User: A lone tryptophan sits among the helices and loops of a site on a bacterial 4'-phosphopantetheinyl transferase domain-containing protein. I have that target and a 65-residue minibinder.

Target: MELFYINSQEFLHTHDLDFLKSYLEGRSFKSEKRLVEFALGRFLVKTAAEKFYGIKDTAIVINNSKPEFEHGGLHFSITHSARVVMAVFDKNPCGIDLEVMKPRDFKSLSARYDKCLTTAEEFYSFWTELEAGIKLQMPVRGKFTRRFQDKFMLTVVSSEAISSPPSCTNLPVS

Starting binder: MLTEEQEDELEELLEKMEELERQLEQNRRDAENGKEVDEEQLQRLLIAMDHMQERFSDFLKAVQQ

The two are predicted to dock like this:
């Protein structure tokens, strides 16, 4: 299981927005921010799959709201939060969620979901696990939850046990 | 009149809610057709929809300012 991420602001210092438009896959967006997040996610998974897994045909299809390589062989899941776009790759089905932690009414949220979620760390651990699980679309058998760059909560899940912490690489795109 | 940031948030909220609705409807159809239902996924989808509805309500309050 391997993680790759790109900071979208740093990427746009070295690449034109027009470059990313070729990764829209027929989607259109009213905002530049949403366009960048979507396109950079597609760029990230196609680039990392080619460079690190030797996959040359990176055509992506949507299956039950989940992007997948058309020809299979490698599983991935994509997330974004603030200026970070991140993907997980694995041999088994997987899901990922990344969230910037914000102040919230944690007492109200704890009561609403009948759980002890009284801190940002507790709430965002619960929330990122929930969202990663939705992306997995099957029973969770492996989970890894950690802070990322102090202000984010990150969860990855798998259909199989996760025996070691995933690697995490800032994708070199300069 | 919505700001550019409010338009971005609205588009994201609506798209996420539509995605959750499609997945909930798929679970409903599977149950009607006698397929085994992933109860954990159903609970995740229901909790996520509840939270998105709360975020949408908060968005509407902010826009009315």
């Amino acid at each position: 299981m391997e993680l790759f991420y790109i900071n979208s602001q740093e990427f746009l210092h070295t690449h034109d927005l027009d470059f990313l438009k070729s990764y829209l896959e027929g989607r259109s967006f009213k905002s530049e921010k949403r366009l960048v997040e979507f396109a950079l996610g597609r760029f990230l998974v196609k680039t990392a799959a080619e460079k690190f897994y030797g996959i040359k045909d990176t055509a992506i299809v949507i299956n039950n709201s989940k992007p997948e390589f058309e020809h299979g062989g490698l599983h991935f899941s994509i997330t974004h939060s603030a200026r970070v776009v991140m993907a997980v790759f694995d041999k088994n089905p997987c899901g990922i969620d990344l969230e910037v932690m914000k102040p919230r009414d944690f007492k109200s949220l704890s009561a609403r979901y009948d759980k002890c979620l009284t801190t940002a760390e507790e709430f965002y651990s619960f929330w990122t696990e929930l969202e990663a699980g939705i992306k997995l679309q099957m029973p969770v058998r492996g989970k890894f939850t950690r802070r990322f760059q102090d202000k984010f909560m990150l969860t990855v899940v798998s259909s199989e046990a996760i025996s070691s912490p995933p690697s995490c690489t800032n994708l070199p795109v300069s | 009149m919505l700001t550019e940031e409010q338009e971005d948030e609205l588009e994201e909220l609506l798209e996420k809610m539509e995605e959750l609705e499609r997945q909930l409807e798929q679970n409903r159809r599977d149950a009607e057709n006698g397929k085994e239902v992933d109860e954990e996924q159903l609970q995740r989808l229901l909790i996520a929809m509840d939270h998105m509805q709360e975020r949408f309500s908060d968005f509407l309050k902010a826009v009315q300012q």

How does the binder sit?

Advisor: Its first helix brings acidic side chains to target Arg27 and Arg34. Its second lies along target Tyr113, Leu130, Ile134 and that tryptophan, Trp127. Nothing here is measured in a lab: the structures are computed, and each effect is judged by how a model scores the interface. Each mutant is compared with the parent, the best design so far.

User: What happens with p.Glu15Phe and p.Glu19Asp in the binder's first helix?

Advisor: The pair is predicted to be tolerated, and the parent stays. Phe15 gives up the salt bridges to target Arg27 and Arg34, while Asp19, like the glutamate, only grazes target Ser65. Those bridges appear dispensable here, though a new hydrogen bond from binder Arg44 to the target's Met138 backbone may compensate.

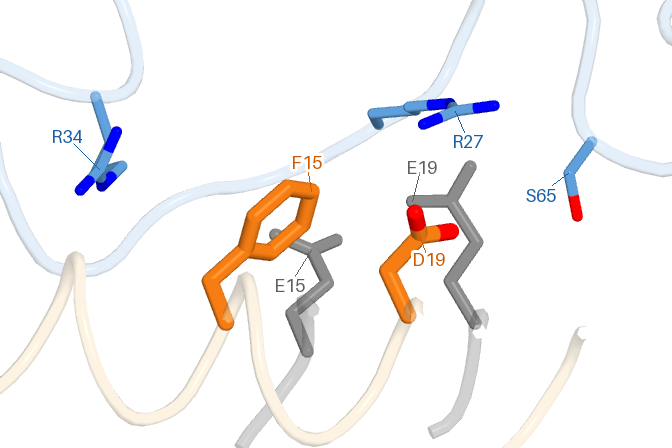
The p.Glu15Phe and p.Glu19Asp sites by target Arg27, Arg34 and Ser65, with old side chains gray, new ones orange and target residues blue. Dashes in these pictures mark polar contacts in a single prediction; the text follows the consensus of the predictions, so the two can differ.

User: And p.Glu12Asp with p.Gln41Lys, one in each helix?

Advisor: The modelled interaction gets much weaker. Asp12 gains a salt bridge to target Arg34, but binder Glu11 loses its own. Gln41 packed against target Ile134 and hydrogen-bonded to its backbone, whereas Lys41 merely brushes target Gln137. Losing that grip may matter, although neither mutation is tested alone.

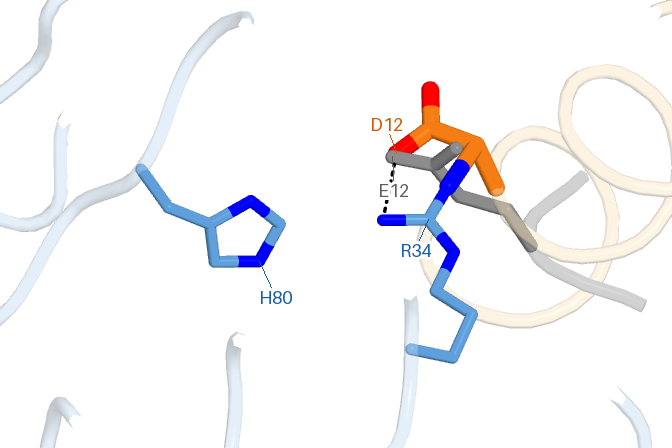
The p.Glu12Asp site with target Arg34 and His80.

User: What about p.Arg44Trp and p.Glu54Trp in the second helix?

Advisor: This mutant is far inferior by the score, and the model cannot place it reliably. In the parent, Arg44 lies across target Leu130, Gly133 and Ile134, while Glu54 makes only glancing contact. The rigid rings may not fit, but there are no dependable new contacts to examine.

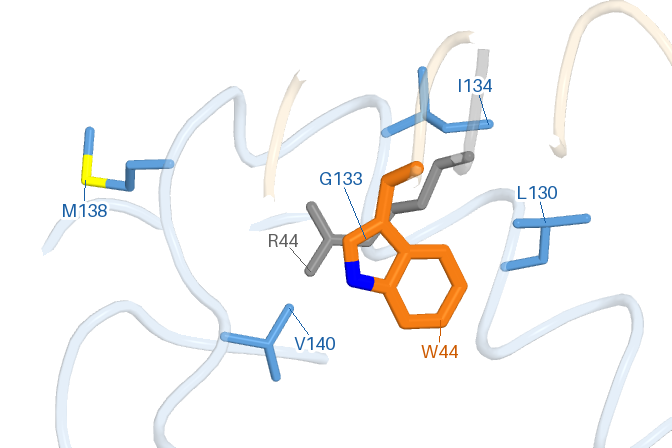
The p.Arg44Trp site with target Leu130, Gly133 and Ile134.

User: How does p.Asp8Gln with p.Arg44Gln fare?

Advisor: It is predicted to be severely damaging, again with no trustworthy placement. It replaces both the aspartate that hydrogen-bonds to target Ser31 and the arginine whose long stem covers target Leu130 and Ile134. Position 44 is the common suspect, but the blame cannot be divided.

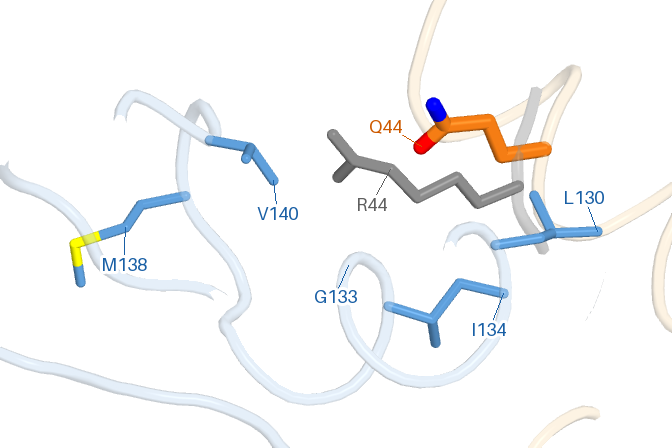
The p.Arg44Gln site with target Leu130, Gly133 and Ile134.

User: What does p.Ala48Glu do, one turn further along the second helix?

Advisor: The modelled interaction is essentially unchanged, so the parent stays. Ala48 hardly reaches the target. Glu48 packs against target Ile134 but nears the like-charged target Glu131, and the two effects may cancel. Binder Glu7 also gains a salt bridge while Glu11 and Lys16 lose theirs.

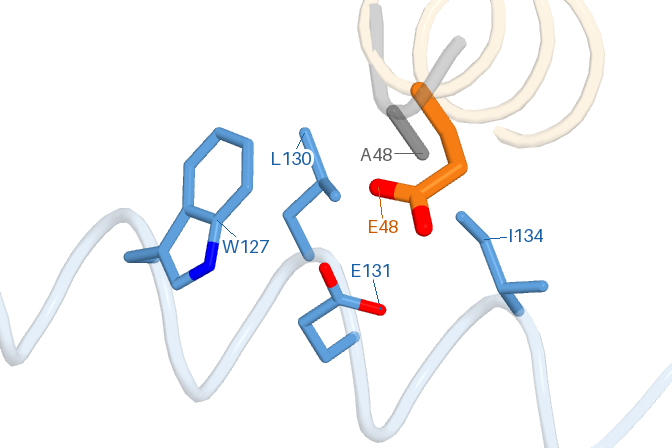
The p.Ala48Glu site with target Trp127, Leu130, Glu131 and Ile134.

User: And p.His51Tyr, in the same helix?

Advisor: The modelled interaction gets stronger, and this mutant becomes the parent. His51 packed only against target Trp127. Tyr51 keeps that contact, adds target Leu109 and Phe123, and hydrogen-bonds through its backbone to target Tyr113. Binder Ala48 now meets Trp127 too. The larger ring probably fills this hydrophobic patch more completely.

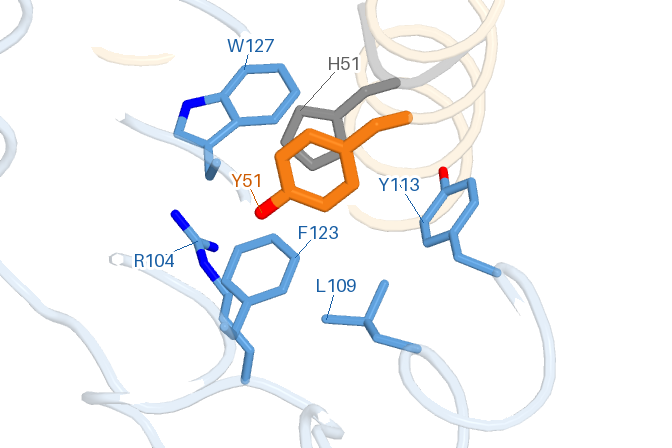
The p.His51Tyr site with target Leu109, Tyr113, Phe123 and Trp127.

User: What about p.Glu19Ser in the first helix?

Advisor: It is level with the parent by the score and is not adopted. Glu19 has no lasting contact, and Ser19 just skims target Ser65, as expected of a peripheral position. Binder Glu11 gains a hydrogen bond to the target's Lys30 backbone, without evident benefit.

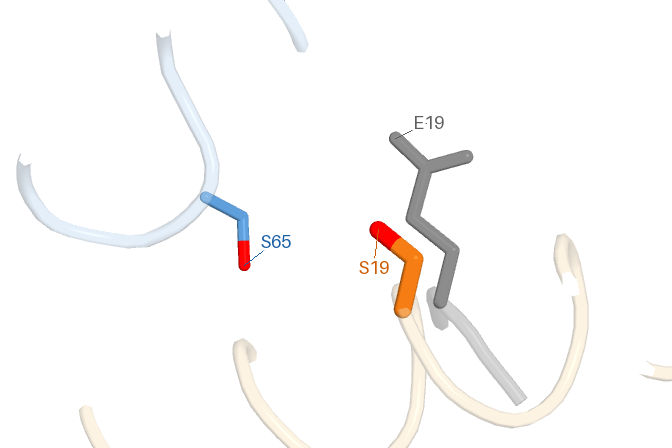
The p.Glu19Ser site with target Ser65.

User: How do p.Glu54Gln and p.Arg55Tyr do, late in the second helix?

Advisor: Together they are predicted to be damaging. Neutral Gln54 loses the salt bridge Glu54 makes with target Arg112 in this parent. Tyr55 replaces a like-charge encounter with target Arg104 by packing and a hydrogen bond. That looks like a fair exchange, so the contacts do not settle the cause.

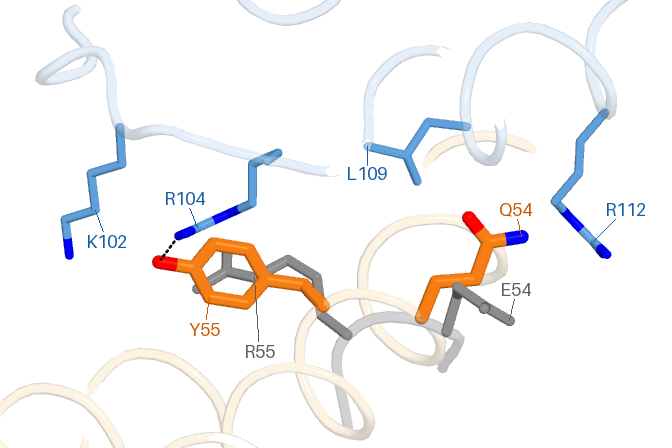
The p.Glu54Gln and p.Arg55Tyr sites with target Arg104, Leu109 and Arg112.

User: And p.Leu20Met with p.Gln41Met?

Advisor: The mutant is inferior by the score. Position 20, in the first helix, is marginal with either residue. Met41 packs against target Ile134 and Gln137 but lacks the amide that bonded to the Ile134 backbone, and binder Arg44 loses a bond to the target's Gly133 backbone. Packing alone may not replace these polar contacts.

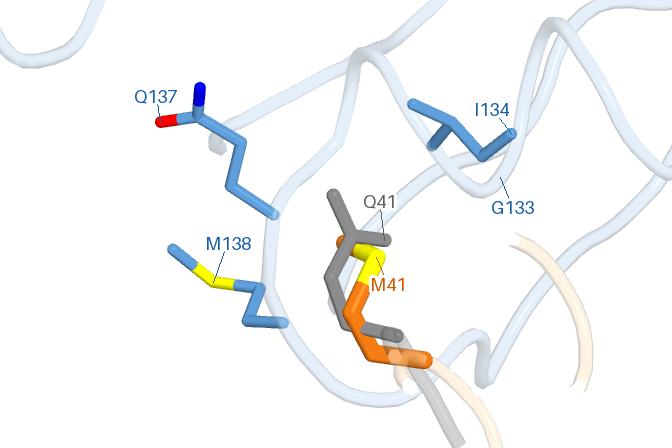
The p.Gln41Met site with target Gly133, Ile134 and Gln137.

User: What of p.Glu40Leu and p.Arg44Tyr in the second helix?

Advisor: The modelled interaction weakens. Glu40 grazed target Pro139 and Val140, and Leu40 finds no stable partner. Tyr44 still covers target Leu130 and Ile134 and bonds to target Glu129, but no longer engages target Gly133. Binder Gln41 and Ala48 lose packing as well, suggesting the helix sits less snugly.

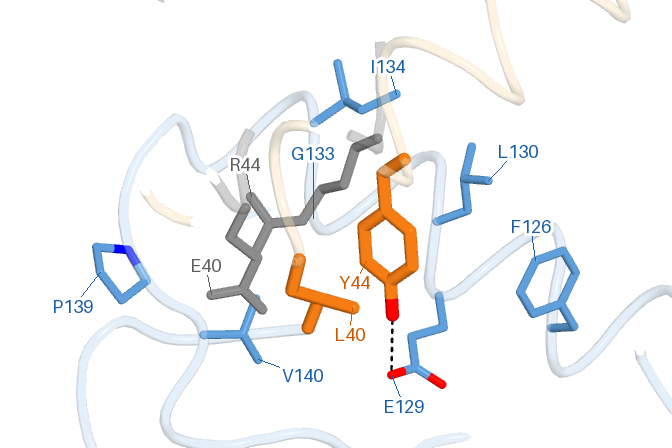
The p.Arg44Tyr and p.Glu40Leu sites with target Glu129, Leu130, Gly133, Ile134, Pro139 and Val140.

User: What does the charge reversal p.Glu54Arg do?

Advisor: It is predicted to be tolerated, leaving the parent in place. Arg54 trades the salt bridge with target Arg112 for a like-charge approach and a hydrogen bond to target Ser108. The bridge therefore seems optional, and its loss is an unconvincing explanation for the Gln54 and Tyr55 result.

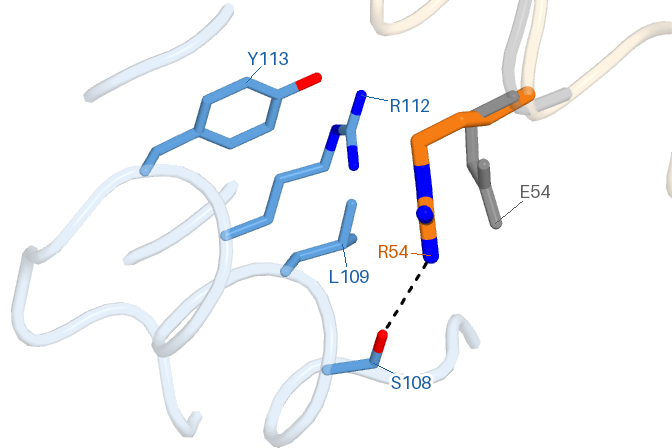
The p.Glu54Arg site with target Ser108 and Arg112.

User: And p.Arg44His with p.Ala48Tyr?

Advisor: By the score, this mutant is inferior. His44 keeps target Leu130 and Ile134 and bonds to target Glu131, but loses target Gly133. Tyr48 packs against target Trp127, as alanine did. The binder shifts, forming new salt bridges from its first helix while Gln41 loses its backbone bond and Glu11 and Glu15 lose contacts with target Arg34. The two rings may not suit the original seating.

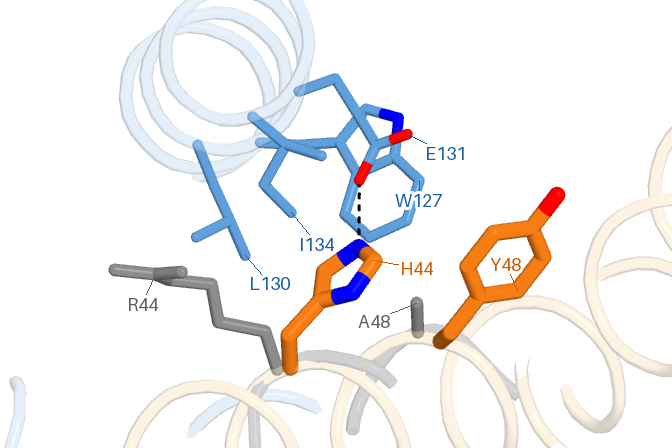
The p.Arg44His and p.Ala48Tyr sites with target Trp127, Leu130, Glu131 and Ile134, the old binder laid onto the new pose.

User: How about p.Leu45Thr in the second helix?

Advisor: That mutation is predicted to be damaging. Leu45 rests against target Ile134, which the shorter, more polar Thr45 scarcely reaches. The hydrogen bond to the target's Gly133 backbone also passes from binder Arg44 to Gln41. Leucine's hydrophobic reach probably helps seat the helix.

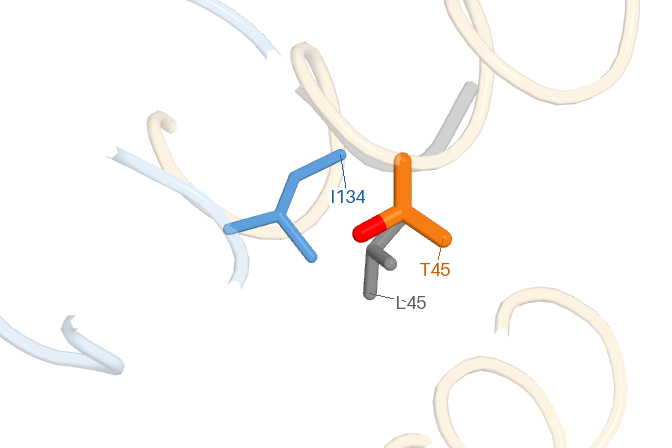
The p.Leu45Thr site with target Ile134.

User: And p.Glu11Val with p.Leu45Phe?

Advisor: The modelled interaction gets weaker. Val11, in the first helix, still packs against target Arg34, and Phe45 against target Ile134. Binder Ile47 gains target Phe126, while Arg44 loses its bond to target Gly133. Shape or the lost charge could be responsible, but the contacts offer no clear explanation.

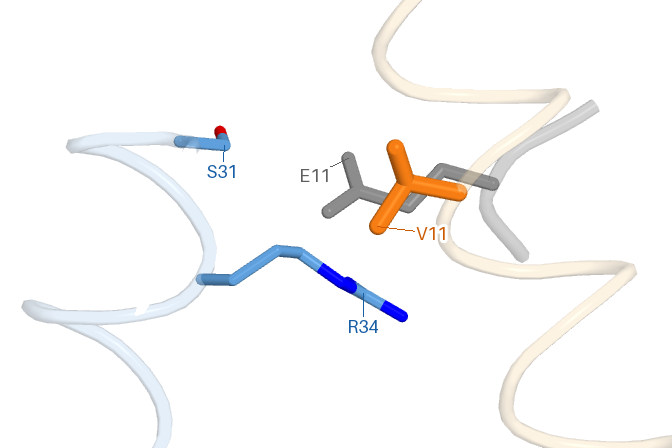
The p.Glu11Val site with target Ser31 and Arg34.

User: What happens with p.Asp8Ala and p.Glu19Ser in the first helix?

Advisor: This mutant is superior by the score and becomes the parent. Ala8 packs against target Lys33, which Asp8 only brushed, while Ser19 skims target Ser65. Binder Glu11 gains packing with target Phe29 and Lys30 and a bond to the Lys30 backbone, though Arg44 loses its Gly133 bond and Ala48 its Trp127 contact. Since p.Glu19Ser alone was neutral, Ala8 probably drives the gain, alone or with the serine, perhaps by letting the helix settle closer.

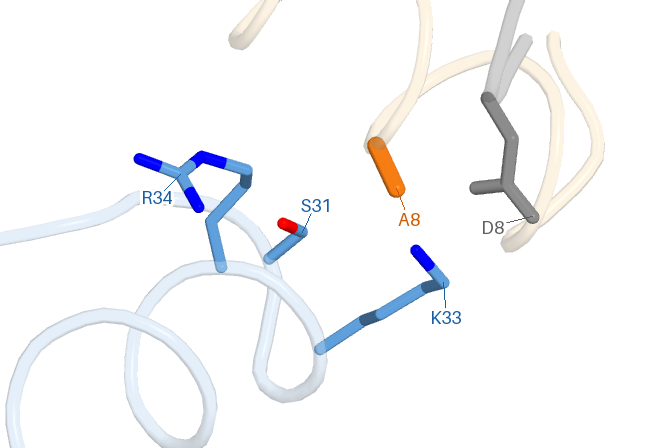
The p.Asp8Ala site with target Ser31, Lys33 and Arg34.

User: And p.Glu15Arg, in the same helix?

Advisor: It is predicted to be damaging. Salt bridges to target Arg27 and Arg34 give way to a positive charge beside Arg34, and binder Glu11, Glu12 and Gln26 each lose a contact. Because uncharged Phe15 was tolerated in an earlier double mutant, repulsion is a likelier cause than the missing bridges.

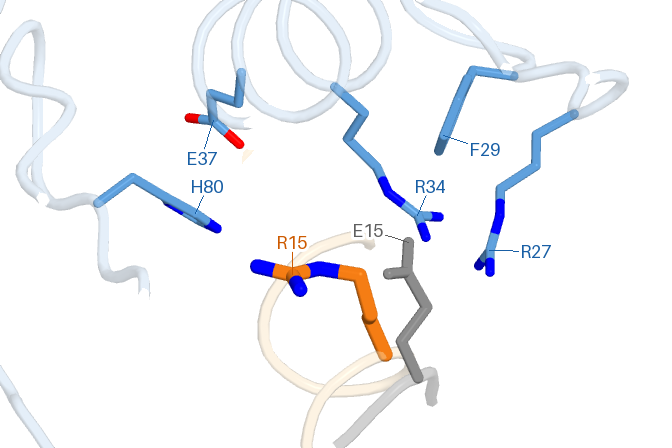
The p.Glu15Arg site with target Arg27 and Arg34.

User: Which design comes out best?

Advisor: The one carrying p.Asp8Ala, p.Glu19Ser and p.His51Tyr. It is far superior to the start by the score, and its interface is predicted with confidence.

Final binder: MLTEEQEAELEELLEKMESLERQLEQNRRDAENGKEVDEEQLQRLLIAMDYMQERFSDFLKAVQQ

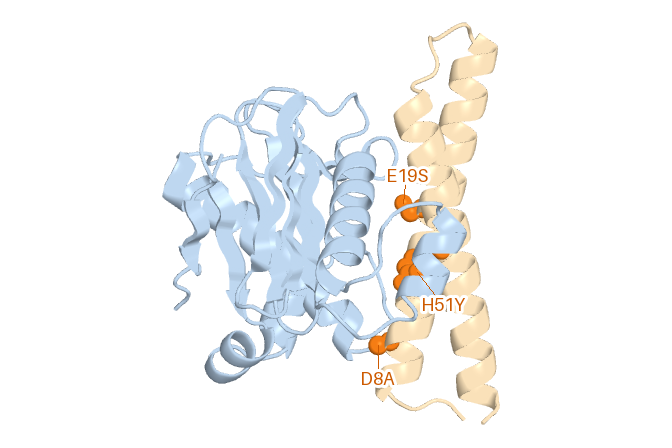
The final complex, with the target pale blue, the binder pale orange and side chains that differ from the start as orange spheres.

User: So what does this target want from a binder?

Advisor: The predictions favor a second helix that covers the target's hydrophobic surface, with Tyr51 against Leu109, Phe123 and Trp127, Ile47 against Tyr113 and Leu130, and Leu45 against Ile134. They also favor binder Gln41, whose amide bonds to the Ile134 backbone, and the long, flexible Arg44 across target Leu130, Gly133 and Ile134. Every replacement at 41 or 44 fared worse, though always alongside another mutation. Binder Asp50 pairs with target Arg112 but is never varied.

On the first helix, they favor a small alanine at 8 beside target Lys33, with Glu11 against the target loop from Phe29 to Ser31. Binder positions 19, 48 and 54 accept some change, and extra salt bridges do not guarantee a gain. The predictions argue against a positive charge at 15, a short polar residue at 45 and, more tentatively, rings at 44 or giving up the amide at 41.